Q: The starting design is a nanobody against Glutaredoxin-C1, a protein from flowering plants (Mesangiospermae).

Target: MSNSNSPSSSSLSMDIDESTETRINRLISEHPVIIFTRSSSCCMCHVMRNLLFTIGVHPTVIQLDDNEIPAVPTTSDHSLTPAAFIGGICIGGLESLVALHVTGHLVPKLVQVGALWN

Starting binder: EVQLVESGGGVVQPGGSLRLSCAASGFTIRTSSMSWVRQAPGKGPEWVSSIFGDIGYILYADSVKGRFTISRDNSKNTLYLQMNSLRPEDTALYYCAKEGYDSDDGFDYSSQGTLVTVSS

In silico complex, binder last:
Amino acid sequence: MSNSNSPSSSSLSMDIDESTETRINRLISEHPVIIFTRSSSCCMCHVMRNLLFTIGVHPTVIQLDDNEIPAVPTTSDHSLTPAAFIGGICIGGLESLVALHVTGHLVPKLVQVGALWN
Amino acid sequence: EVQLVESGGGVVQPGGSLRLSCAASGFTIRTSSMSWVRQAPGKGPEWVSSIFGDIGYILYADSVKGRFTISRDNSKNTLYLQMNSLRPEDTALYYCAKEGYDSDDGFDYSSQGTLVTVSS
């Protein structure tokens, strides 16, 4: 299948190779709940996963290299990892996820994106 | 400049109690998300407890729930961990940490740690 969009930041010719930014944005759009982390052994990532597991949600967890982290589209001036995205929207780290949960907003968001059933 | 200095570790018998302290400077503990983490010999870091932001929401790991209590004294800018009913498996290096933007463990700053040994 041909791609009608030309690659603007890649090689010159018929190169359709996916940039880091494009790959990360694709992963965000493809997974209702996704966490980006520097390390699979990250304590905060583990706690985020366990909170979601307790609710009944199994997030996609993607480990990124140092050069990939700046491409994660967070809402802040600086890189954030671990970072959770729900329905393509940056939630943030563990504190933000906990804040949504304790204010009663997390479960409705998870239902909205199809990660949970009512 | 941010500093975290912990104290209160030591050797206790099973069933005993210890209170750990973590004095912070360079930031306000009340408005921060703070955690206690422990690392047993030969194991990776294990999250113990957190207190989140100004509202002070608290979480505990299942392994310590009902036995440990996290708290803070904002006038002293100090985080505490009261550890009761200690077990040999609680033996570890305990450190406090501030949640941050971007790091391997999700913390901007961590203290060096204080050793807790629970043995008969």

How does it sit?

A: Binder Phe52 rests against target Leu94 and Val98, and binder Tyr57 against target Val98 and Val102. Binder Ser33 hydrogen-bonds to target Glu95, while binder Glu99 bonds to that residue's backbone, bringing like charges close. On another helix, target Cys43 and Val47 meet binder Trp47, and target Met44 meets binder Phe107. Binder Tyr101 and Asp102 reach the target loop around Thr81, with Asp102 also forming a salt bridge to target Arg38.

All structures and binding outcomes here come from computation rather than measurement. Numbering is sequential along each chain, not an antibody scheme. Each design is built on and compared with the best so far, called the reference.

Q: What happens to binding when the binder carries S33I?

A: It is predicted to deteriorate sharply. Ser33 hydrogen-bonds to target Glu95, whereas the isoleucine design has no reliable placement. Trading a small hydroxyl for a branched hydrocarbon removes that bonding ability and may crowd the site.

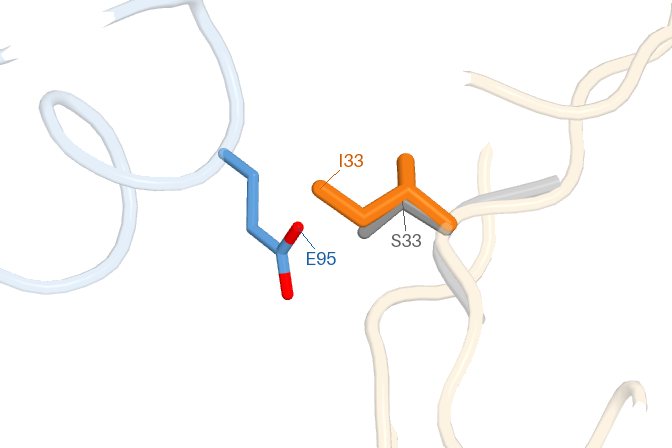
S33I beside target Glu95, with the variant laid onto the earlier pose, the old side chain gray, the new one orange and the target blue. Throughout, dashed lines are the polar contacts of just the one model drawn; a bond that most other predictions lack is treated as absent in the text.

Q: Is S33A+Y57W going to bind the target worse?

A: Yes, far worse in the prediction, with no dependable pose. Alanine lacks the hydroxyl that bonds to target Glu95, and tryptophan enlarges the ring lying against target Val98 and Val102. Either could be responsible.

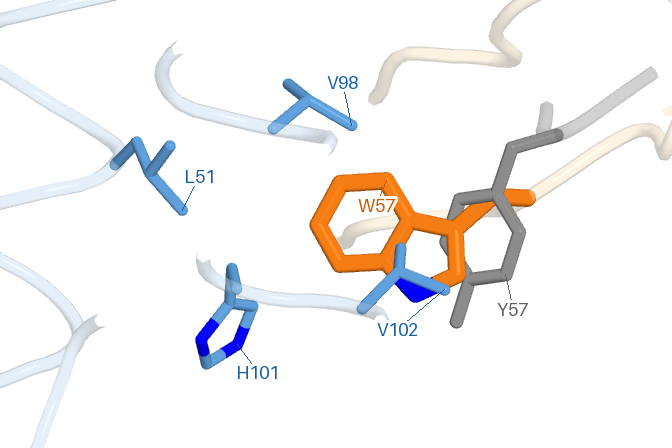
Y57W with target Leu51, Val98, His101 and Val102.

Q: Assuming S103Y+F107Q were built, would it beat the reference?

A: Probably not; it is expected to fall short. Binder Ser103 only grazes target Arg38 and Thr81, while binder Phe107 leans on target Met44. Polar glutamine may suit methionine less well, but the new placement is uncertain and the edits' effects cannot be separated.

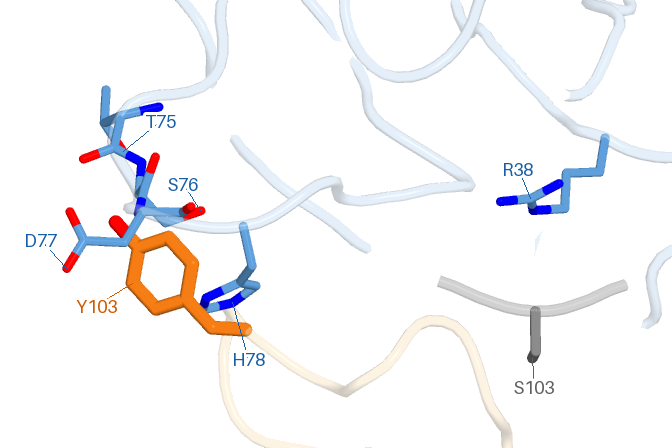
S103Y laid onto the earlier pose, near target Arg38 and Thr75 through His78.

Q: Does G100D retain, exceed or fall short of the reference's binding?

A: It exceeds it in the prediction and becomes the reference. Neither glycine nor aspartate holds a lasting target contact here. Elsewhere, binder Trp47 gains target Asn50, and binder Tyr57 and Leu59 gain target Leu51. Losses include the salt bridge to target Arg38 and binder Glu99's hydrogen bond. Replacing flexible glycine may reshape or steady the binder loop, though the contacts alone do not explain the gain.

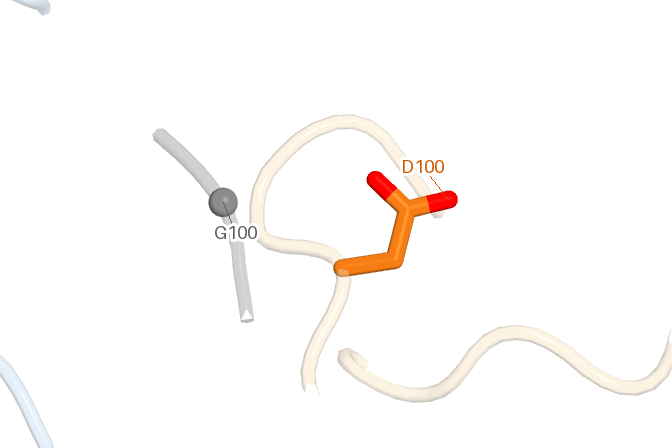
G100D, with no target residue close enough to draw.

Q: Is F52L+F107R a weaker or stronger partner for the target?

A: Much weaker, as modelled, and without a convincing pose. In the reference, binder Phe52 covers target Leu94 and Val98, and binder Phe107 covers target Cys43, Met44 and Val47. Leucine offers less surface and arginine brings charge to a nonpolar patch, so both are plausible costs.

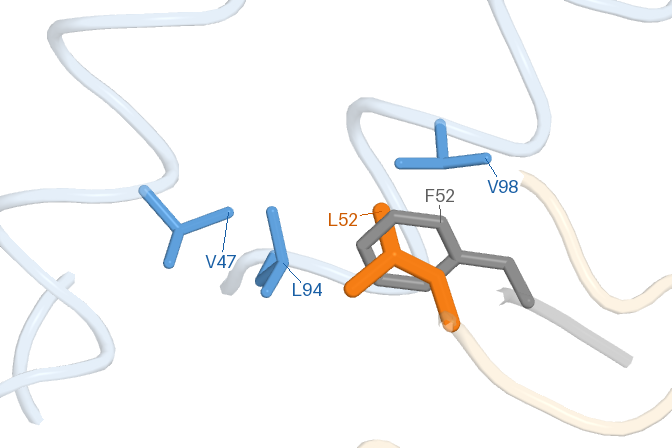
F52L with target Val47, Leu94 and Val98.

Q: What happens to binding with F52Y+Y109M?

A: It is predicted to improve, so both edits join G100D in the reference. Binder Tyr52 keeps the ring's packing against target Leu94 and Val98 and adds Glu95. Binder Tyr109 only brushes target Cys43, and Met109 has no persistent contact. Elsewhere, binder Asp102 gains a backbone hydrogen bond to target Arg38, while binder Trp47 leaves target Cys43 and Asn50. A polar-tipped ring may suit a hydrophobic patch with a charged edge, but neither edit can take sole credit.

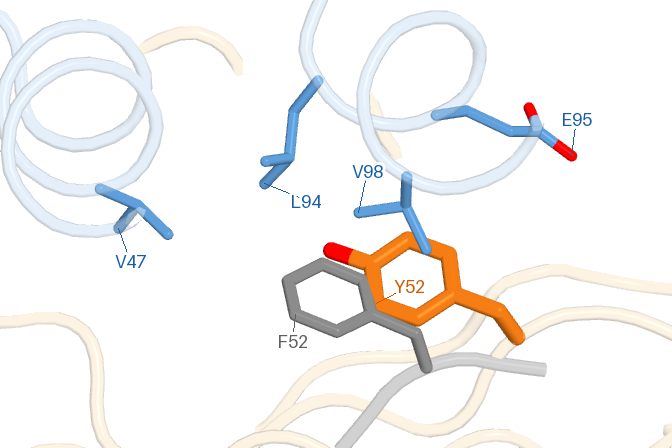
F52Y with target Val47, Leu94, Glu95 and Val98.

Q: Is S103Y by itself going to bind worse?

A: Yes, the computed drop is large. Serine just reaches target Arg38, while tyrosine finds no stable partner. Among other shifts, binder Tyr52 loses target Glu95, binder Tyr57 loses target Val98, and binder Tyr101 loses its backbone hydrogen bond to target Arg38. The bulky ring may disturb how the whole binder sits.

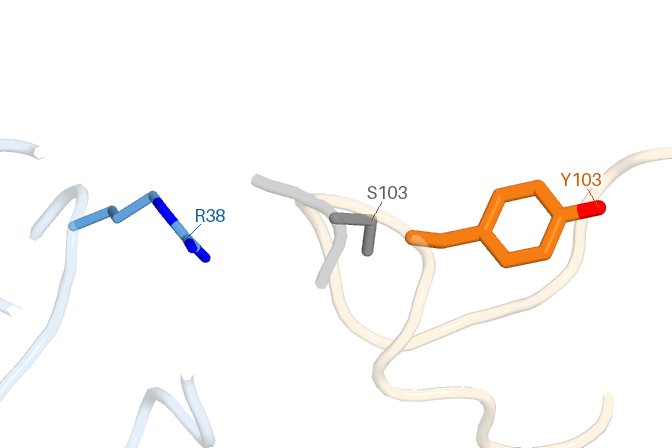
S103Y beside target Arg38.

Q: If Y101V were built, would it beat the reference?

A: Probably not; it is predicted to fall far short. Binder Tyr101 nestles against target Met44, Leu80, Pro82 and Gly93, hydrogen-bonds to the backbone of target Leu94, and uses its own backbone to bond to target Arg38. Valine merely skims target Ser79. It seems too short to fill this site, and it has no hydroxyl to offer.

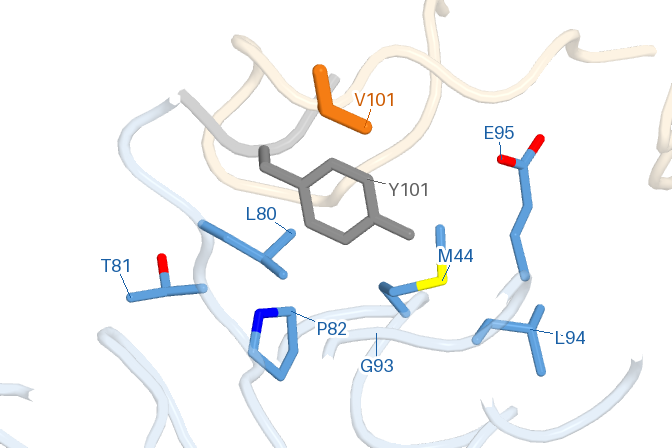
Y101V with target Met44, Leu80 through Pro82, and Gly93 through Glu95.

Q: Does E99W retain, exceed or fall short of the reference's binding?

A: It falls short in the prediction. Binder Glu99 lies against target Met44 and bonds to the backbone of target Glu95. Tryptophan removes the pairing of like charges and contacts target Leu94 and Glu95, but gives up the old contacts, and binder Ser33's hydrogen bond disappears too. Those interactions apparently outweigh any relief from repulsion.

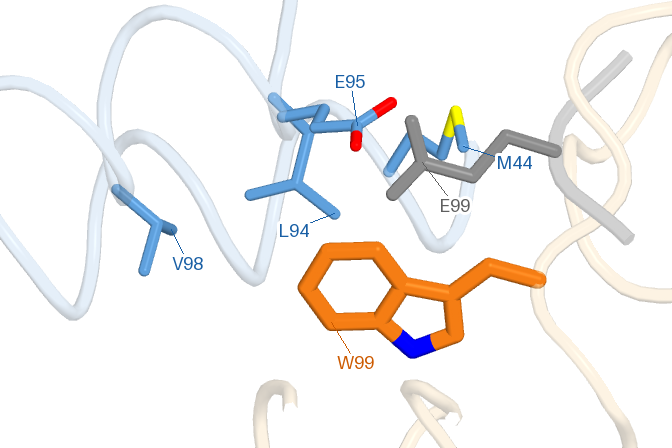
E99W with target Met44, Leu94, Glu95 and Val98.

Q: Is S103N a weaker or stronger partner?

A: Weaker, the prediction suggests. Serine and asparagine both make only glancing contact with target Arg38, so the contacts do not explain it. Taken with S103Y, it may mean that this loop position needs a small side chain.

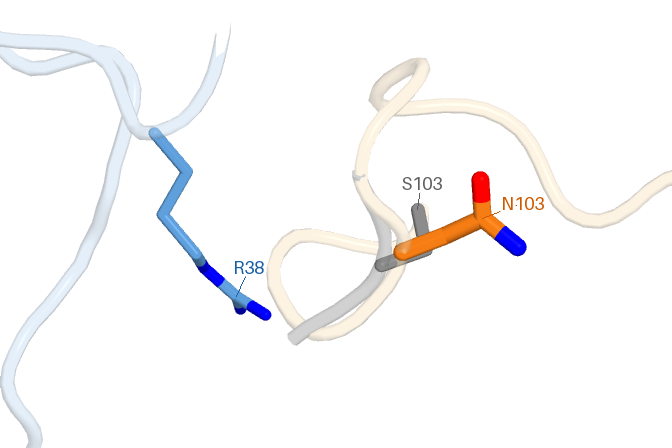
S103N beside target Arg38.

Q: What happens when the binder carries D104E?

A: Predicted binding stays about level, and the reference keeps Asp104. Either acid lightly touches target Arg38, Ser39 and Cys42. Binder Ser103 gains a backbone hydrogen bond to target Arg38 without evident benefit. This peripheral position seems to have room for a longer side chain of the same charge.

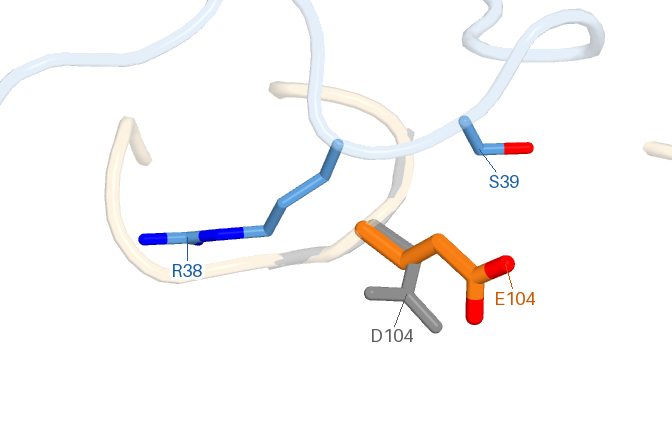
D104E with target Arg38 and Ser39.

Q: Is Y101M+G106L going to bind worse?

A: Yes, it is expected to bind far worse, and no trustworthy pose emerges. Methionine lacks the ring that fits against target Met44 and Pro82, and the hydroxyl for bonding to target Leu94's backbone. Leucine adds bulk where binder Gly106 grazes target Cys42 and Met44. Y101V makes the lost tyrosine a likely cause, though crowding could contribute.

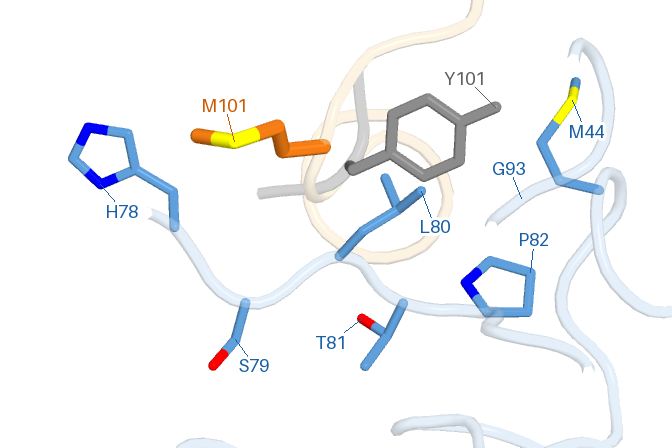
Y101M with target Met44, His78 through Pro82, and Gly93.

Q: Assuming S33G+Y57L were built, would it beat the reference?

A: Probably not; its modelled binding is much poorer. Binder Leu57 still meets target Val98 and Val102, as tyrosine does, but binder Gly33 loses serine's hydrogen bond and packing with target Glu95. Binder Tyr52 also parts from that glutamate. This points toward the missing serine, consistent with S33I, without clearing Y57L.

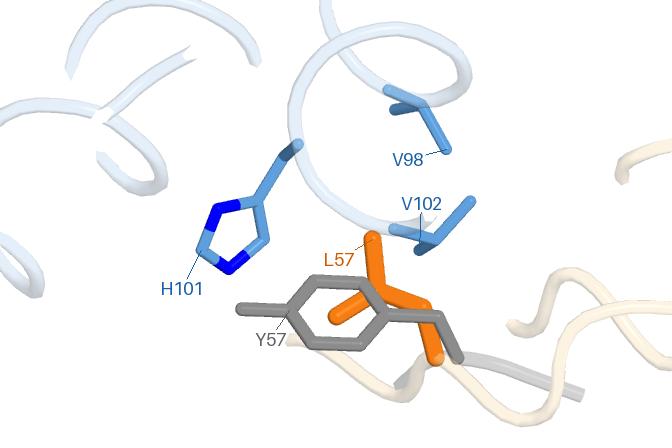
Y57L with target Val98, His101 and Val102, the old binder laid onto the new pose.

Q: Does D105Y retain, exceed or fall short of the reference's binding?

A: It is predicted to fall short. Binder Asp105 sits against target Cys43, hydrogen-bonds to its backbone, and bonds backbone to backbone with target Met44. Tyrosine engages both residues through its backbone alone. A short carboxylate is well suited to exposed amide groups at the start of a helix, which may be aspartate's advantage here.

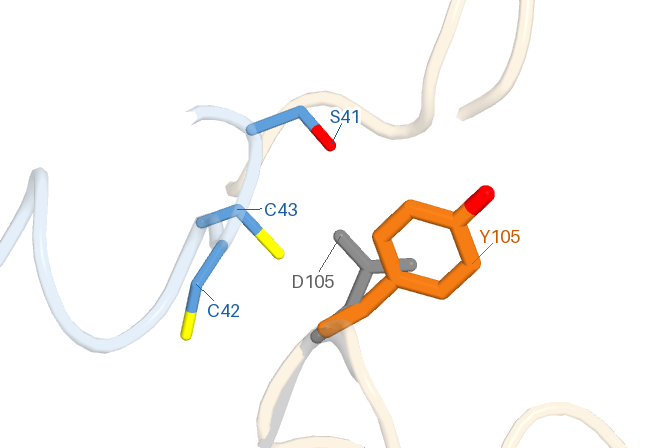
D105Y with target Ser41, Cys42 and Cys43.

Q: Is Y52N a weaker or stronger partner?

A: Far weaker, by the prediction, with no clear binding position. Binder Tyr52 spreads across target Leu94, Glu95 and Val98. Small, polar asparagine probably cannot cover that largely hydrophobic stretch of helix.

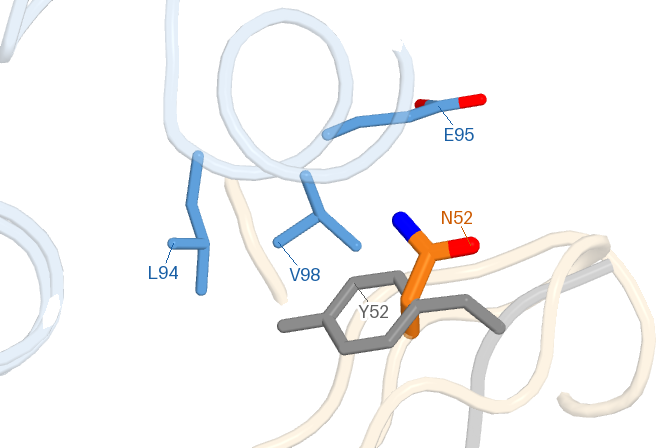
Y52N with target Leu94, Glu95 and Val98.

Q: What happens to binding with Y52I+D104Q?

A: It is expected to deteriorate. Binder Ile52 still contacts target Leu94, Glu95 and Val98, and binder Gln104, like aspartate, brushes target Arg38, Ser39 and Cys42. Unchanged partners leave the loss unexplained. A branched side chain may fit less closely than a flat ring, or the lost negative charge near target Arg38 may matter.

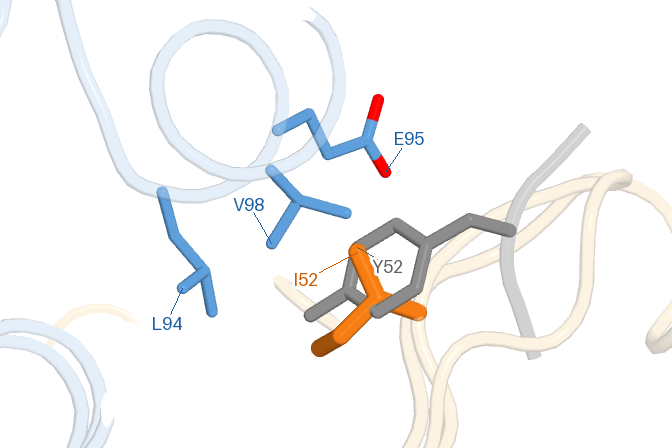
Y52I with target Leu94, Glu95 and Val98.

Q: Is I55S+D102S going to bind worse?

A: No, about equally in the prediction, and the reference stays. Serine at binder position 55 gives up isoleucine's packing against target Val102. At binder position 102, the backbone hydrogen bond to target Arg38 fades to a light touch. Both contacts look dispensable, although the edits could be offsetting each other.

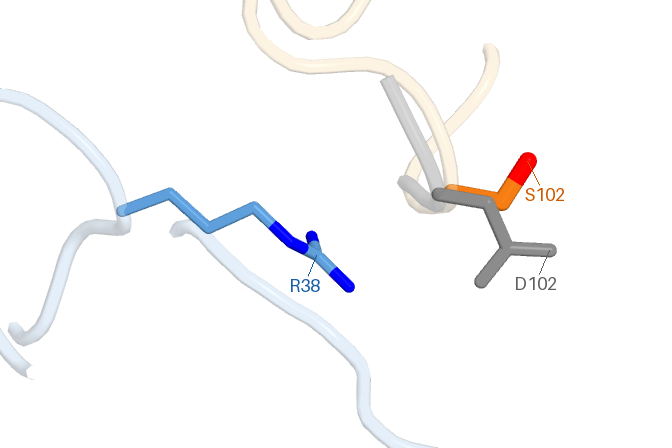
D102S beside target Arg38.

Q: Which design comes out best overall?

A: The one carrying F52Y+G100D+Y109M. Its predicted binding is far better than the starting design's, with moderate confidence in the modelled interface.

Final binder: EVQLVESGGGVVQPGGSLRLSCAASGFTIRTSSMSWVRQAPGKGPEWVSSIYGDIGYILYADSVKGRFTISRDNSKNTLYLQMNSLRPEDTALYYCAKEDYDSDDGFDMSSQGTLVTVSS

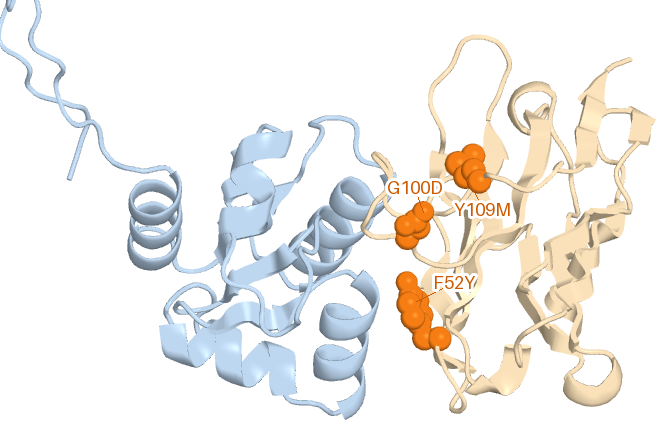
The whole final complex, with the target pale blue, the binder pale orange and the side chains that differ from the start as orange spheres.

Q: What does this target want from a binder?

A: The predictions favor aromatic packing supported by well-placed hydrogen bonds. Binder Tyr101 fills the site lined by target Met44, Leu80, Pro82 and Gly93. Binder position 52 does best with a ring over target Leu94, Glu95 and Val98, with tyrosine favored in the company of Met109. The preferred polar residues on the binder are Ser33 for target Glu95, Glu99 for that glutamate's backbone, and Asp105 for the backbone of target Cys43. Binder Asp100 appears to help indirectly.

Binder Trp47, Tyr57 and Phe107 supply further hydrophobic cover, though no design isolates their contributions. Binder positions 55 and 102 seem more forgiving, and 104 accepts either acid.

The predictions argue against replacing the rings at binder positions 52 and 101 with smaller side chains, enlarging Ser103, or trading the hydrogen-bonding side chains at 33, 99 and 105 for hydrophobic bulk, even when that removes an apparent charge conflict.